Our starting design was a nanobody with no settled way of sitting on its target, a methyltransferase type 11 domain-containing protein from Gammaproteobacteria. Every structure and outcome you will meet here was a computer's prediction, with no experiment behind it.

The target read: MSHTEQTERWTDTEAQWYADNYGDWPTTRMPLNAVEWHGDETVVDLGCGTGSSLRHLTTLCPSGRLIGIEPTPAMLAIARKQTDEAGLSDRIDYQAGAAEAIPVADRCVDTVLAFSTYHHWQDIDASLTEITRVLKPGGRLLLSEEPEILNMHGFTLAEIETRLNRAGMSIVGTQRLREAPAECDLIVAAWPA

The starting nanobody read: QVQLVETGGGLVQPGGSLRLSCAASGFILGVLYIGWARQVPGKGLEWVSYIEFFGYTYYQDSVKGRFTISRDNAKSTVYLQMNSLKPEDTAVYYCATRYLDPSTNEVKLSWGQGTQVTVSS

Modelled complex:
Amino acid sequence: MSHTEQTERWTDTEAQWYADNYGDWPTTRMPLNAVEWHGDETVVDLGCGTGSSLRHLTTLCPSGRLIGIEPTPAMLAIARKQTDEAGLSDRIDYQAGAAEAIPVADRCVDTVLAFSTYHHWQDIDASLTEITRVLKPGGRLLLSEEPEILNMHGFTLAEIETRLNRAGMSIVGTQRLREAPAECDLIVAAWPA
Amino acid sequence: QVQLVETGGGLVQPGGSLRLSCAASGFILGVLYIGWARQVPGKGLEWVSYIEFFGYTYYQDSVKGRFTISRDNAKSTVYLQMNSLKPEDTAVYYCATRYLDPSTNEVKLSWGQGTQVTVSS
């Protein structure tokens, strides 16, 4: 399946329902728990939704600079509100944006997160160009998707890995993560030192 | 429990058009995806097009540019406009939805009964 542009925007009611029922789904934290952290990384979360992944990451990366990028205004508003309610507003910075034009400077990010967002990208090659632009030498991408969603799109892990290689990244590892009833596939890719 | 009722199938010549409708009841919220799958004779079930919760639309490559999925929020109805139909599009078309049941915390998939589309000269 091929992605097209978002043709309908979320209402406040729809966004709030998602945040209440799906915002903290285990796939927001499972990839973070599966990798090592030094504790001071600069991290960009592409398609950060309600900010659940980044709030969890404050415990794994206590000295890090955490940046959430979200194209949907209603979700961004919820992310700011929930982060303020958690007392974490001084730890996490939220910006409007999309993967195809990341509002972050060149070579300043240690880790990019792309959780449940690859299938949304309007231009995969442009998004990968932006990801490799913002990564520091030796930085990494953590990309995860639910297997059923990839299957519905006709995407395979092998195809995603091929695109990452063509963008100049090396595949560090690929694994299936489960916390019933949730599961996701995680690809970790490194940008050259 | 979400219930789905399809209409709009039929016999059409190659190059023709049909519009499928799927009336959904029992939900406004909780839907993760809603769309269309088809059972092509002698082949497995395949996804054709769907609308994701965030409003993104997706199409199988073989139908992109010819088929258009749309949603009428007021009527809780999803449409598949099928143009430039080919014999290869002959199939039973099913409306389907994935949704989160908050009472059980289960992700469920519901199907309609299907509607036959036949493209033949």
């Amino acid at each position: 399946m091929s992605h097209t542009e978002q043709t309908e925007r979320w209402t406040d009611t729809e966004a709030q329902w998602y945040a209440d029922n799906y915002g903290d789904w285990p796939t927001t934290r499972m990839p973070l728990n599966a990798v090592e952290w030094h504790g001071d990384e600069t991290v960009v979360d592409l398609g950060c939704g309600t900010g659940s992944s980044l709030r969890h990451l404050t415990t794994l990366c206590p000295s890090g600079r955490l940046i959430g990028i979200e194209p949907t205004p209603a979700m961004l508003a919820i992310a700011r509100k929930q982060t303020d309610e958690a007392g974490l507003s001084d730890r996490i910075d939220y910006q409007a944006g999309a993967a195809e034009a990341i509002p972050v400077a060149d070579r300043c990010v240690d880790t990019v997160l792309a959780f449940s967002t690859y299938h949304h990208w309007q231009d995969i090659d442009a998004s990968l160009t932006e990801i490799t632009r913002v990564l520091k030498p030796g930085g990494r991408l953590l990309l995860s998707e639910e297997p059923e969603i990839l299957n519905m799109h006709g995407f395979t892990l092998a195809e995603i890995e091929t695109r990452l290689n063509r963008a100049g990244m090396s595949i560090v590892g690929t694994q299936r993560l489960r916390e019933a009833p949730a599961e996701c596939d995680l690809i970790v890719a490194a940008w050259p030192a | 429990q979400v219930q789905l009722v399809e209409t709009g199938g039929g016999l059409v010549q190659p190059g023709g058009s049909l519009r499928l409708s799927c009336a959904a009841s029992g939900f406004i919220l909780g839907v993760l995806y809603i769309g269309w799958a088809r059972q092509v004779p002698g082949k497995g079930l395949e996804w054709v097009s769907y609308i994701e919760f965030f409003g993104y639309t997706y199409y199988q490559d073989s139908v992109k540019g010819r088929f258009t999925i749309s949603r009428d929020n007021a009527k809780s109805t999803v449409y598949l406009q099928m143009n430039s139909l080919k014999p290869e599009d002959t199939a039973v078309y099913y409306c389907a939805t994935r949704y989160l049941d908050p009472s059980t915390n289960e992700v469920k998939l519901s199907w309609g009964q299907g509607t036959q589309v036949t493209v033949s000269s």

Residues were numbered straight along each chain, with no antibody scheme. Each design was made from the best one so far, which I'll call the template. Changes always refer to the binder.

We began with L29N in CDR1 and Y50H in CDR2. Neither old residue had a contact we could trust. If both changes were made, the prediction went, the binder would bind the target worse. The variant had no reliable placement either, so contacts could not explain why, and the start remained the template.

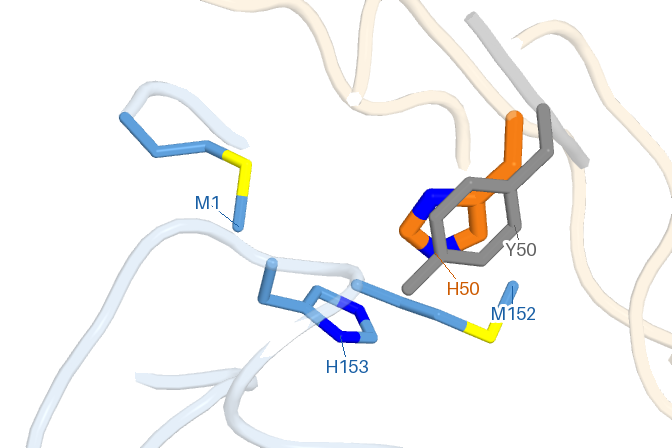
Y50H beside the target's M1, M152 and H153, with the old side chain gray, the new one orange and target residues blue. Dashes in these pictures mark polar contacts in a single prediction; some don't hold up in repeat predictions, and the text doesn't count them.

Next came Y33K in CDR1 and T57V in CDR2, again at positions with no dependable partners. Per the model, the pair probably impaired recognition of the target. It traded an aromatic ring for a charge and a hydroxyl for a methyl, but the pose stayed too uncertain to blame either. We kept the template.

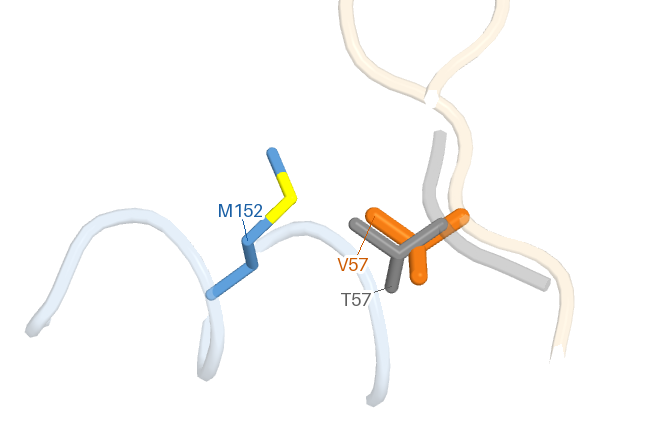
T57V near the target's M152, with the old binder laid onto the new pose.

The third design changed two CDR3 residues, V107L and L109T, whose contacts were likewise unknown. This variant gained predicted affinity and became the template. Now there was a credible pose, in which the binder's L107 lay against the target's W25 and its T109 grazed the target's E148. Leucine reaches farther than valine and may have met the tryptophan ring better, while threonine is a more polar neighbor for a glutamate. Since they came together, neither could claim the credit.

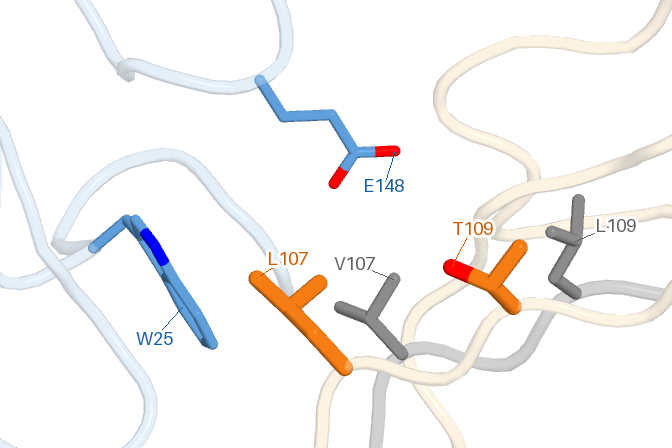
V107L and L109T with the target's W25 and E148.

Then we had F53P in CDR2 and R98Y in CDR3. The binder's F53 had rested on the target's W10 and Y18, and its R98 had lain along the target's E148, forming a salt bridge. The binder with this pair was a weaker predicted hit than the template and was set aside. Its pose became unreliable. Perhaps this template could not spare an aromatic contact and a charge pair at once.

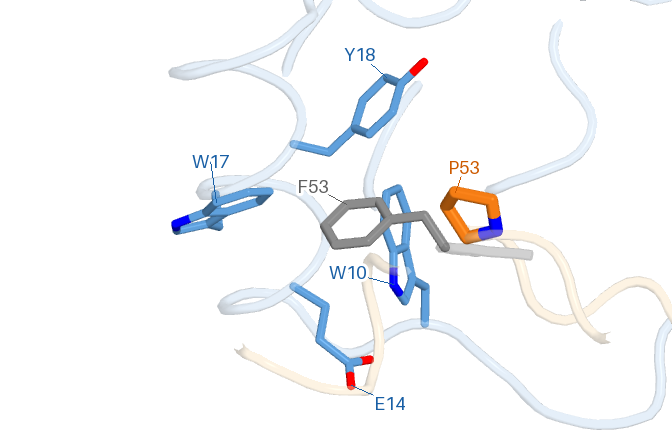
F53P among the target's W10, E14, W17 and Y18.

L29R and Y50T revisited two positions. In the template, L29 leaned on the target's W17, while Y50 met the target's M1, M152 and H153 and hydrogen-bonded to that histidine. Where these changes were made, predicted affinity slipped, so the template stayed. No trustworthy pose remained. Threonine keeps a hydroxyl but lacks tyrosine's ring and reach, and arginine puts a charge where a greasy side chain had been. Either could have mattered.

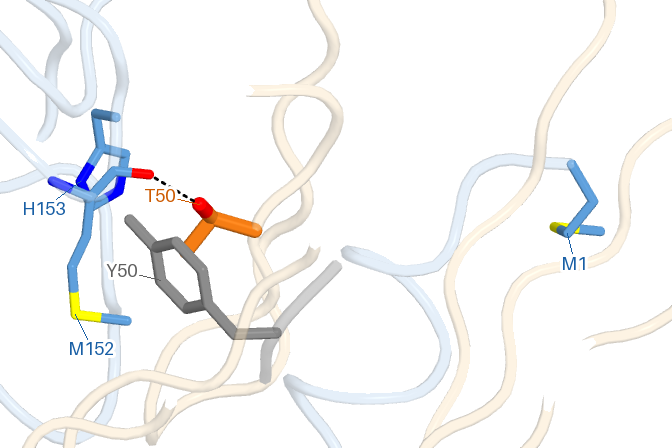
Y50T with the target's M1, M152 and H153.

The sixth design altered neighbors in CDR1, V31N and L32R. The valine had brushed the target's Y22, and the leucine had pressed against it. The computed verdict on the pair: a better binder, and our new template. N31 had no consistent partner, but R32 formed a salt bridge with the target's E146. Elsewhere, the binder's Y33 let go of the target's I149, Y50 let go of M1, and F54 lost a backbone hydrogen bond to Q6. The new charge pair may have outweighed those losses, though it was never tested alone.

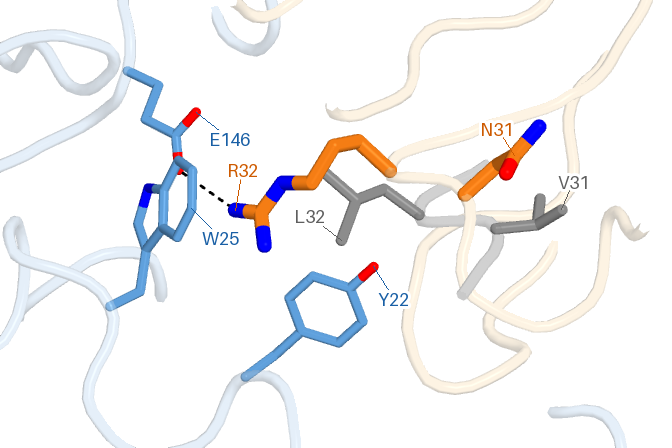
L32R and V31N with the target's Y22, W25 and E146.

Then came G30N, Y56F, T57I and T109Q together. G30 had skimmed the target's W17, Y18 and Y22, and T109 its E148. In CDR2, Y56 had sat against the target's T7 and H120 with a hydrogen bond to T72, and T57 had hydrogen-bonded to the backbone of the target's Q6. With these changes made, the binder was expected to bind worse, and we dropped them. N30 settled against W17, Q109 still grazed E148, and F56 kept its packing, but I57 only brushed the target's T4 and Q6. Both hydrogen bonds had gone with their hydroxyls, which was the likeliest cost.

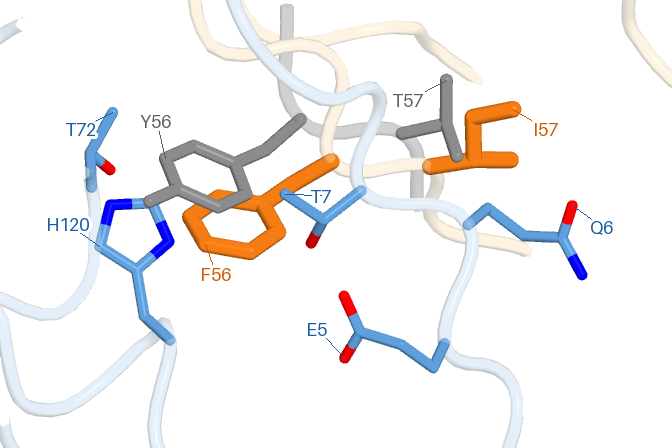
Y56F and T57I with the target's E5, Q6, T7, T72 and H120.

The eighth design combined R32H, F54V, E106M and L107Y. R32 had held the salt bridge to the target's E146. F54, in CDR2, had nestled against the target's W10, Y18 and M75, with a backbone hydrogen bond to W10. In CDR3, E106 had lightly touched the target's P181, and L107 had lain on its W25. Per the model, this set probably impaired recognition severely, and the template stood. The binder could no longer be placed reliably. Histidine is shorter than arginine and mostly neutral, valine covers less than phenylalanine, and tyrosine is bulkier than leucine, so several contacts may have suffered together.

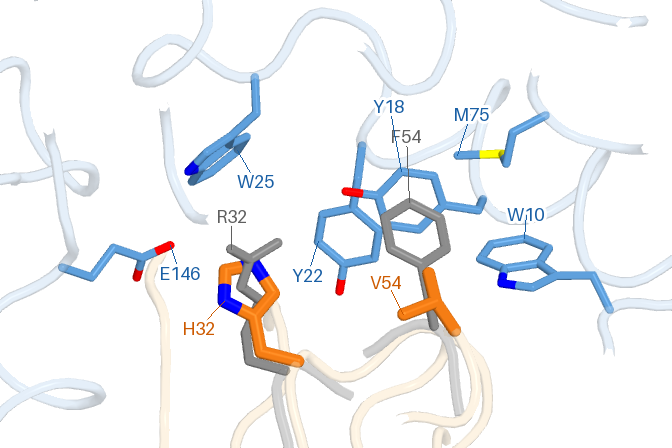
F54V and R32H with the target's W10, Y18, Y22, W25, M75 and E146.

We turned to Y33R and Y58S. The binder's Y33 had packed against the target's E148 and M152, hydrogen-bonding to the glutamate. Its Y58, in CDR2, had hydrogen-bonded to the target's H120 and rested against H153. This variant lost a great deal of predicted affinity and was discarded. It had no dependable pose. You might expect arginine to suit a nearby glutamate, but lysine at 33 had also been part of a weaker design. These sites plausibly wanted what tyrosine offers, a broad ring with a polar tip.

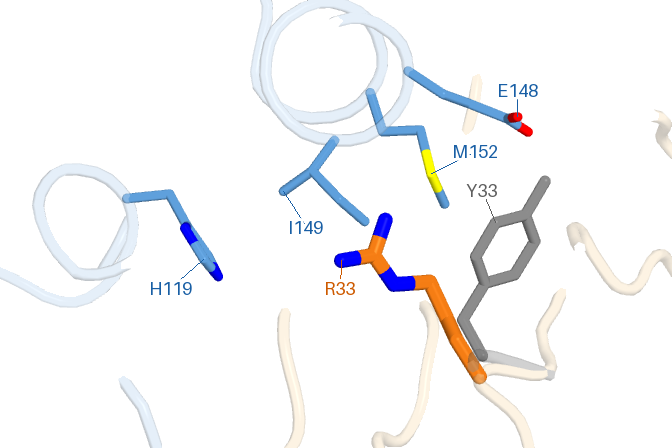
Y33R with the target's H119, E148, I149 and M152, the variant laid onto the earlier design's pose.

The tenth design brought back F53P and R98Y, now with I51M in CDR2 and P102K in CDR3. F53 had been lying against the target's Y18 and Y22, with a backbone hydrogen bond to Y18, and R98 still lay along the target's E148 in a salt bridge. I51 had grazed the target's E8, and P102 had no regular partner. The binder with all four was a stronger predicted hit and took over as the template.

The pose shifted. Y98 hydrogen-bonded to the target's E146 and packed against E148, I149 and M152, while P53 just brushed the target's W17, and M51 and K102 touched nothing consistently. The binder's N31 now met W17, Y33 regained I149, and Y50 regained M1. In exchange, R32 lost its salt bridge, Y33 its hydrogen bond to E148, and F54 its contact with the target's M75. Tyrosine seemed well suited to that partly acidic, partly greasy patch. Yet F53P and R98Y had fared worse earlier, so their value apparently depended on the updated CDR1, the two accompanying changes, or both.

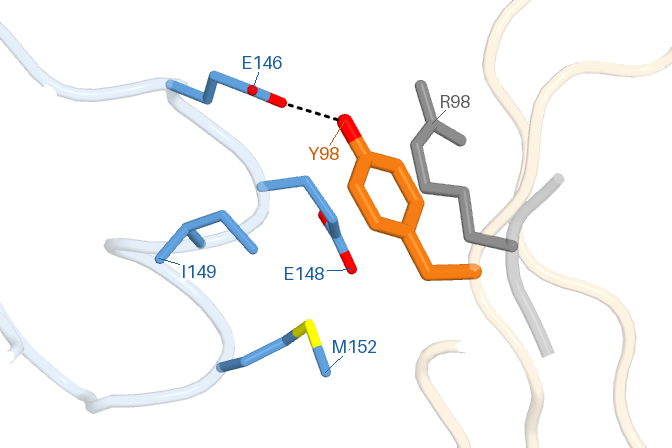
R98Y with the target's E146, E148, I149 and M152.

Next were I28T in CDR1 and T104L in CDR3, where neither old residue kept up any contact with the target. Where these changes were made, predicted affinity climbed, and both were carried forward. The new residues had no lasting contacts either, so the interface did not explain the gain. An effect on loop shape was only a guess.

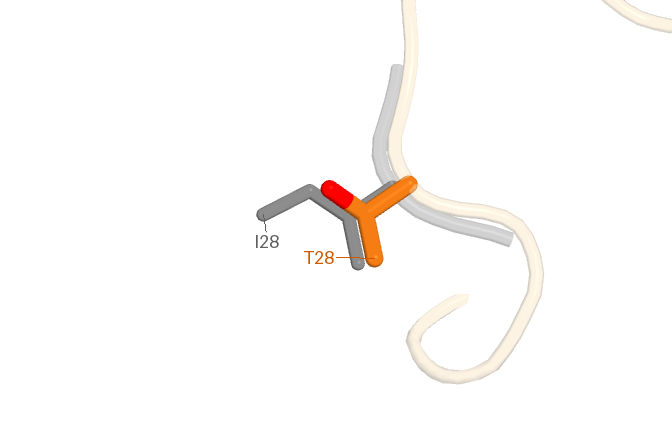
I28T, with no target residue close enough to be drawn.

The twelfth design paired Y59A in CDR2 with N105L in CDR3. Y59 had only skimmed the target's T4, while N105 had sat against its P181. The prediction for this pair: a far worse binder, leaving the template unchanged. A59 had no consistent contact, and L105 merely brushed P181. Those losses looked small for such a drop, so the old residues may also have been supporting the binder's own structure.

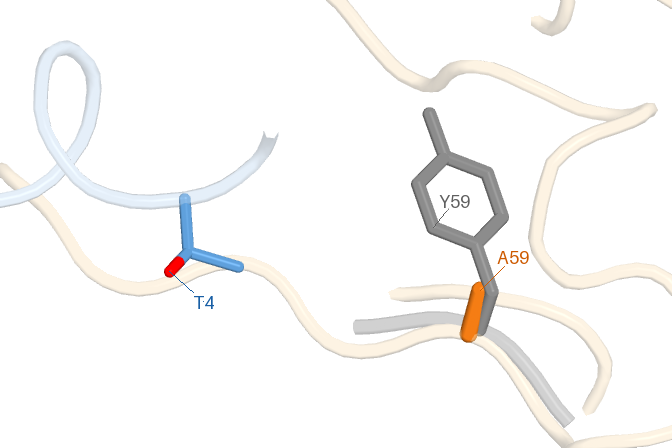
Y59A near the target's T4.

Then came F54K and L107R. By now F54 lay against the target's E14 and W17, both helical residues, and L107 still rested on W25 in a target loop. If both changes were made, the model indicated, the binder would bind far worse, so we kept neither. The pose became unreliable. Each change put a flexible, charged chain where a hydrophobic one had met a tryptophan. Together with the earlier valine and tyrosine at these positions, that suggested both shape and greasiness mattered.

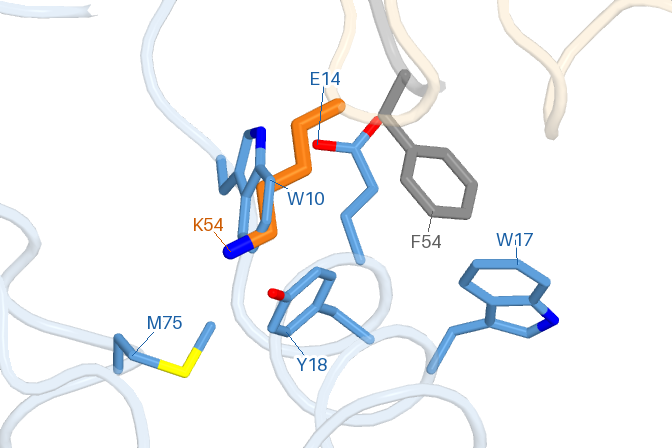
F54K with the target's W10, E14, W17, Y18 and M75, the variant laid onto the earlier design's pose.

Another design combined Y50K, G55L, Y58R and N105P. Y50 had packed against the target's M152 and H153, hydrogen-bonding to the latter, and Y58 had bonded to the target's H120 while leaning on H153. N105 had met the target's P181, and G55, in CDR2, had no regular partner. Per the model, this combination probably did heavy damage to recognition, and the template held. No credible placement survived. Losing both rings around H153 was a plausible cause, though replacing a glycine and introducing a proline could also have distorted the loops.

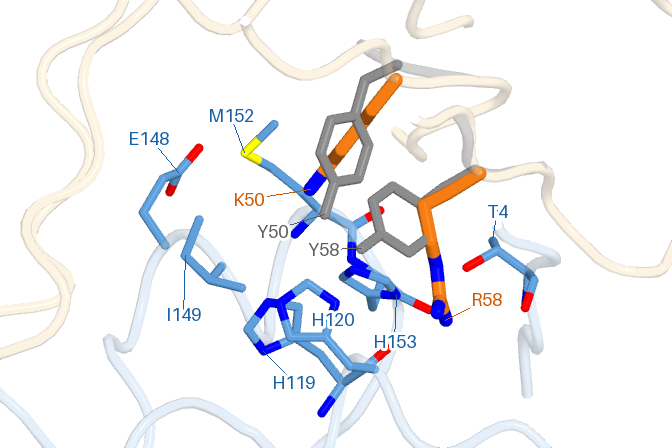
Y58R and Y50K with the target's T4, H119, H120, E148, I149, M152 and H153, the variant laid onto the earlier design's pose.

We also saw Y98V with E106A, both in CDR3. Y98 had hydrogen-bonded to the target's E146 and covered E148, I149 and M152, whereas E106 had only grazed the target's P181. This variant lost much of its predicted affinity and was not kept. Its pose, too, was uncertain. Valine has neither the reach nor the hydrogen-bonding ability that arginine and tyrosine had brought to position 98, which made it the likelier culprit, though E106A could have contributed.

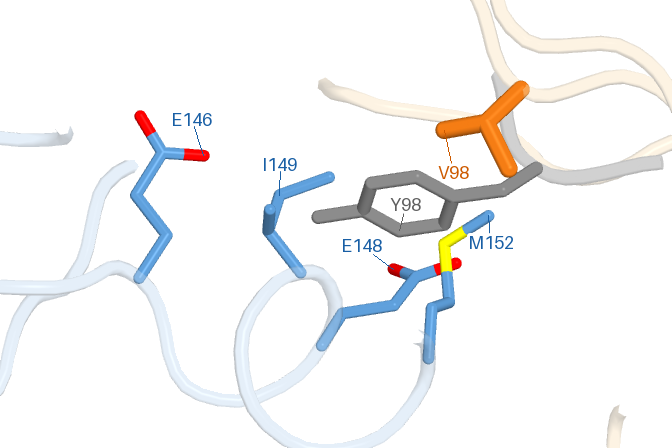
Y98V with the target's E146, E148, I149 and M152.

That left the eleventh design as the best overall, carrying I28T, V31N, L32R, I51M, F53P, R98Y, P102K, T104L, V107L and L109T. It was predicted to bind far better than the start, although confidence in its interface was only moderate.

Its sequence read: QVQLVETGGGLVQPGGSLRLSCAASGFTLGNRYIGWARQVPGKGLEWVSYMEPFGYTYYQDSVKGRFTISRDNAKSTVYLQMNSLKPEDTAVYYCATYYLDKSLNELKTSWGQGTQVTVSS

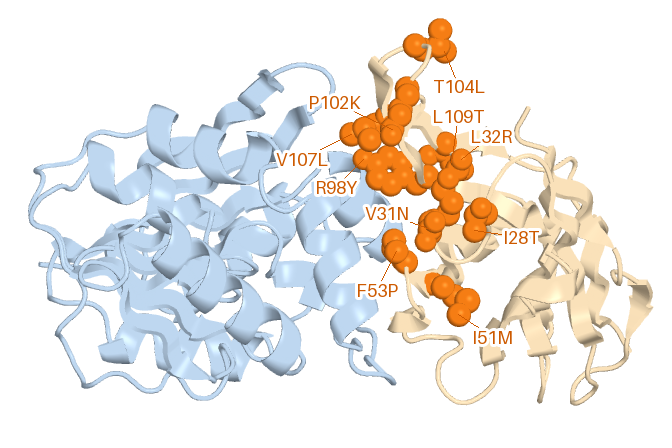
The whole final complex, with the target pale blue, the binder pale orange and side chains that differ from the start shown as orange spheres.

So what did this target want? Above all, the predictions favored tyrosines around its helical residues from E148 to H153. The binder's Y33 and Y98 covered I149 and M152, with framework W47 also meeting M152. Y50 and Y58 flanked H153, and hydrogen bonds ran from Y50 to H153, Y58 to H120 and Y98 to E146. The target's tryptophans seemed to want hydrophobic partners, with the binder's F54 on W17, alongside N31, and its L100 and L107 on W25. At the edges, the binder's Y56 met the target's Q6 and R9, and L100 and N105 met P181.

The predictions argued against shrinking those aromatic residues, putting lysine or arginine at 33, 50, 54, 58 or 107, stripping the hydroxyls from 56 and 57, or giving up Y59 and N105 together. Because changes always came in groups, each warning was an inference. What the predictions favored overall was broad rings with polar tips on the target's mixed surfaces, and well-fitted hydrophobic side chains on its tryptophans.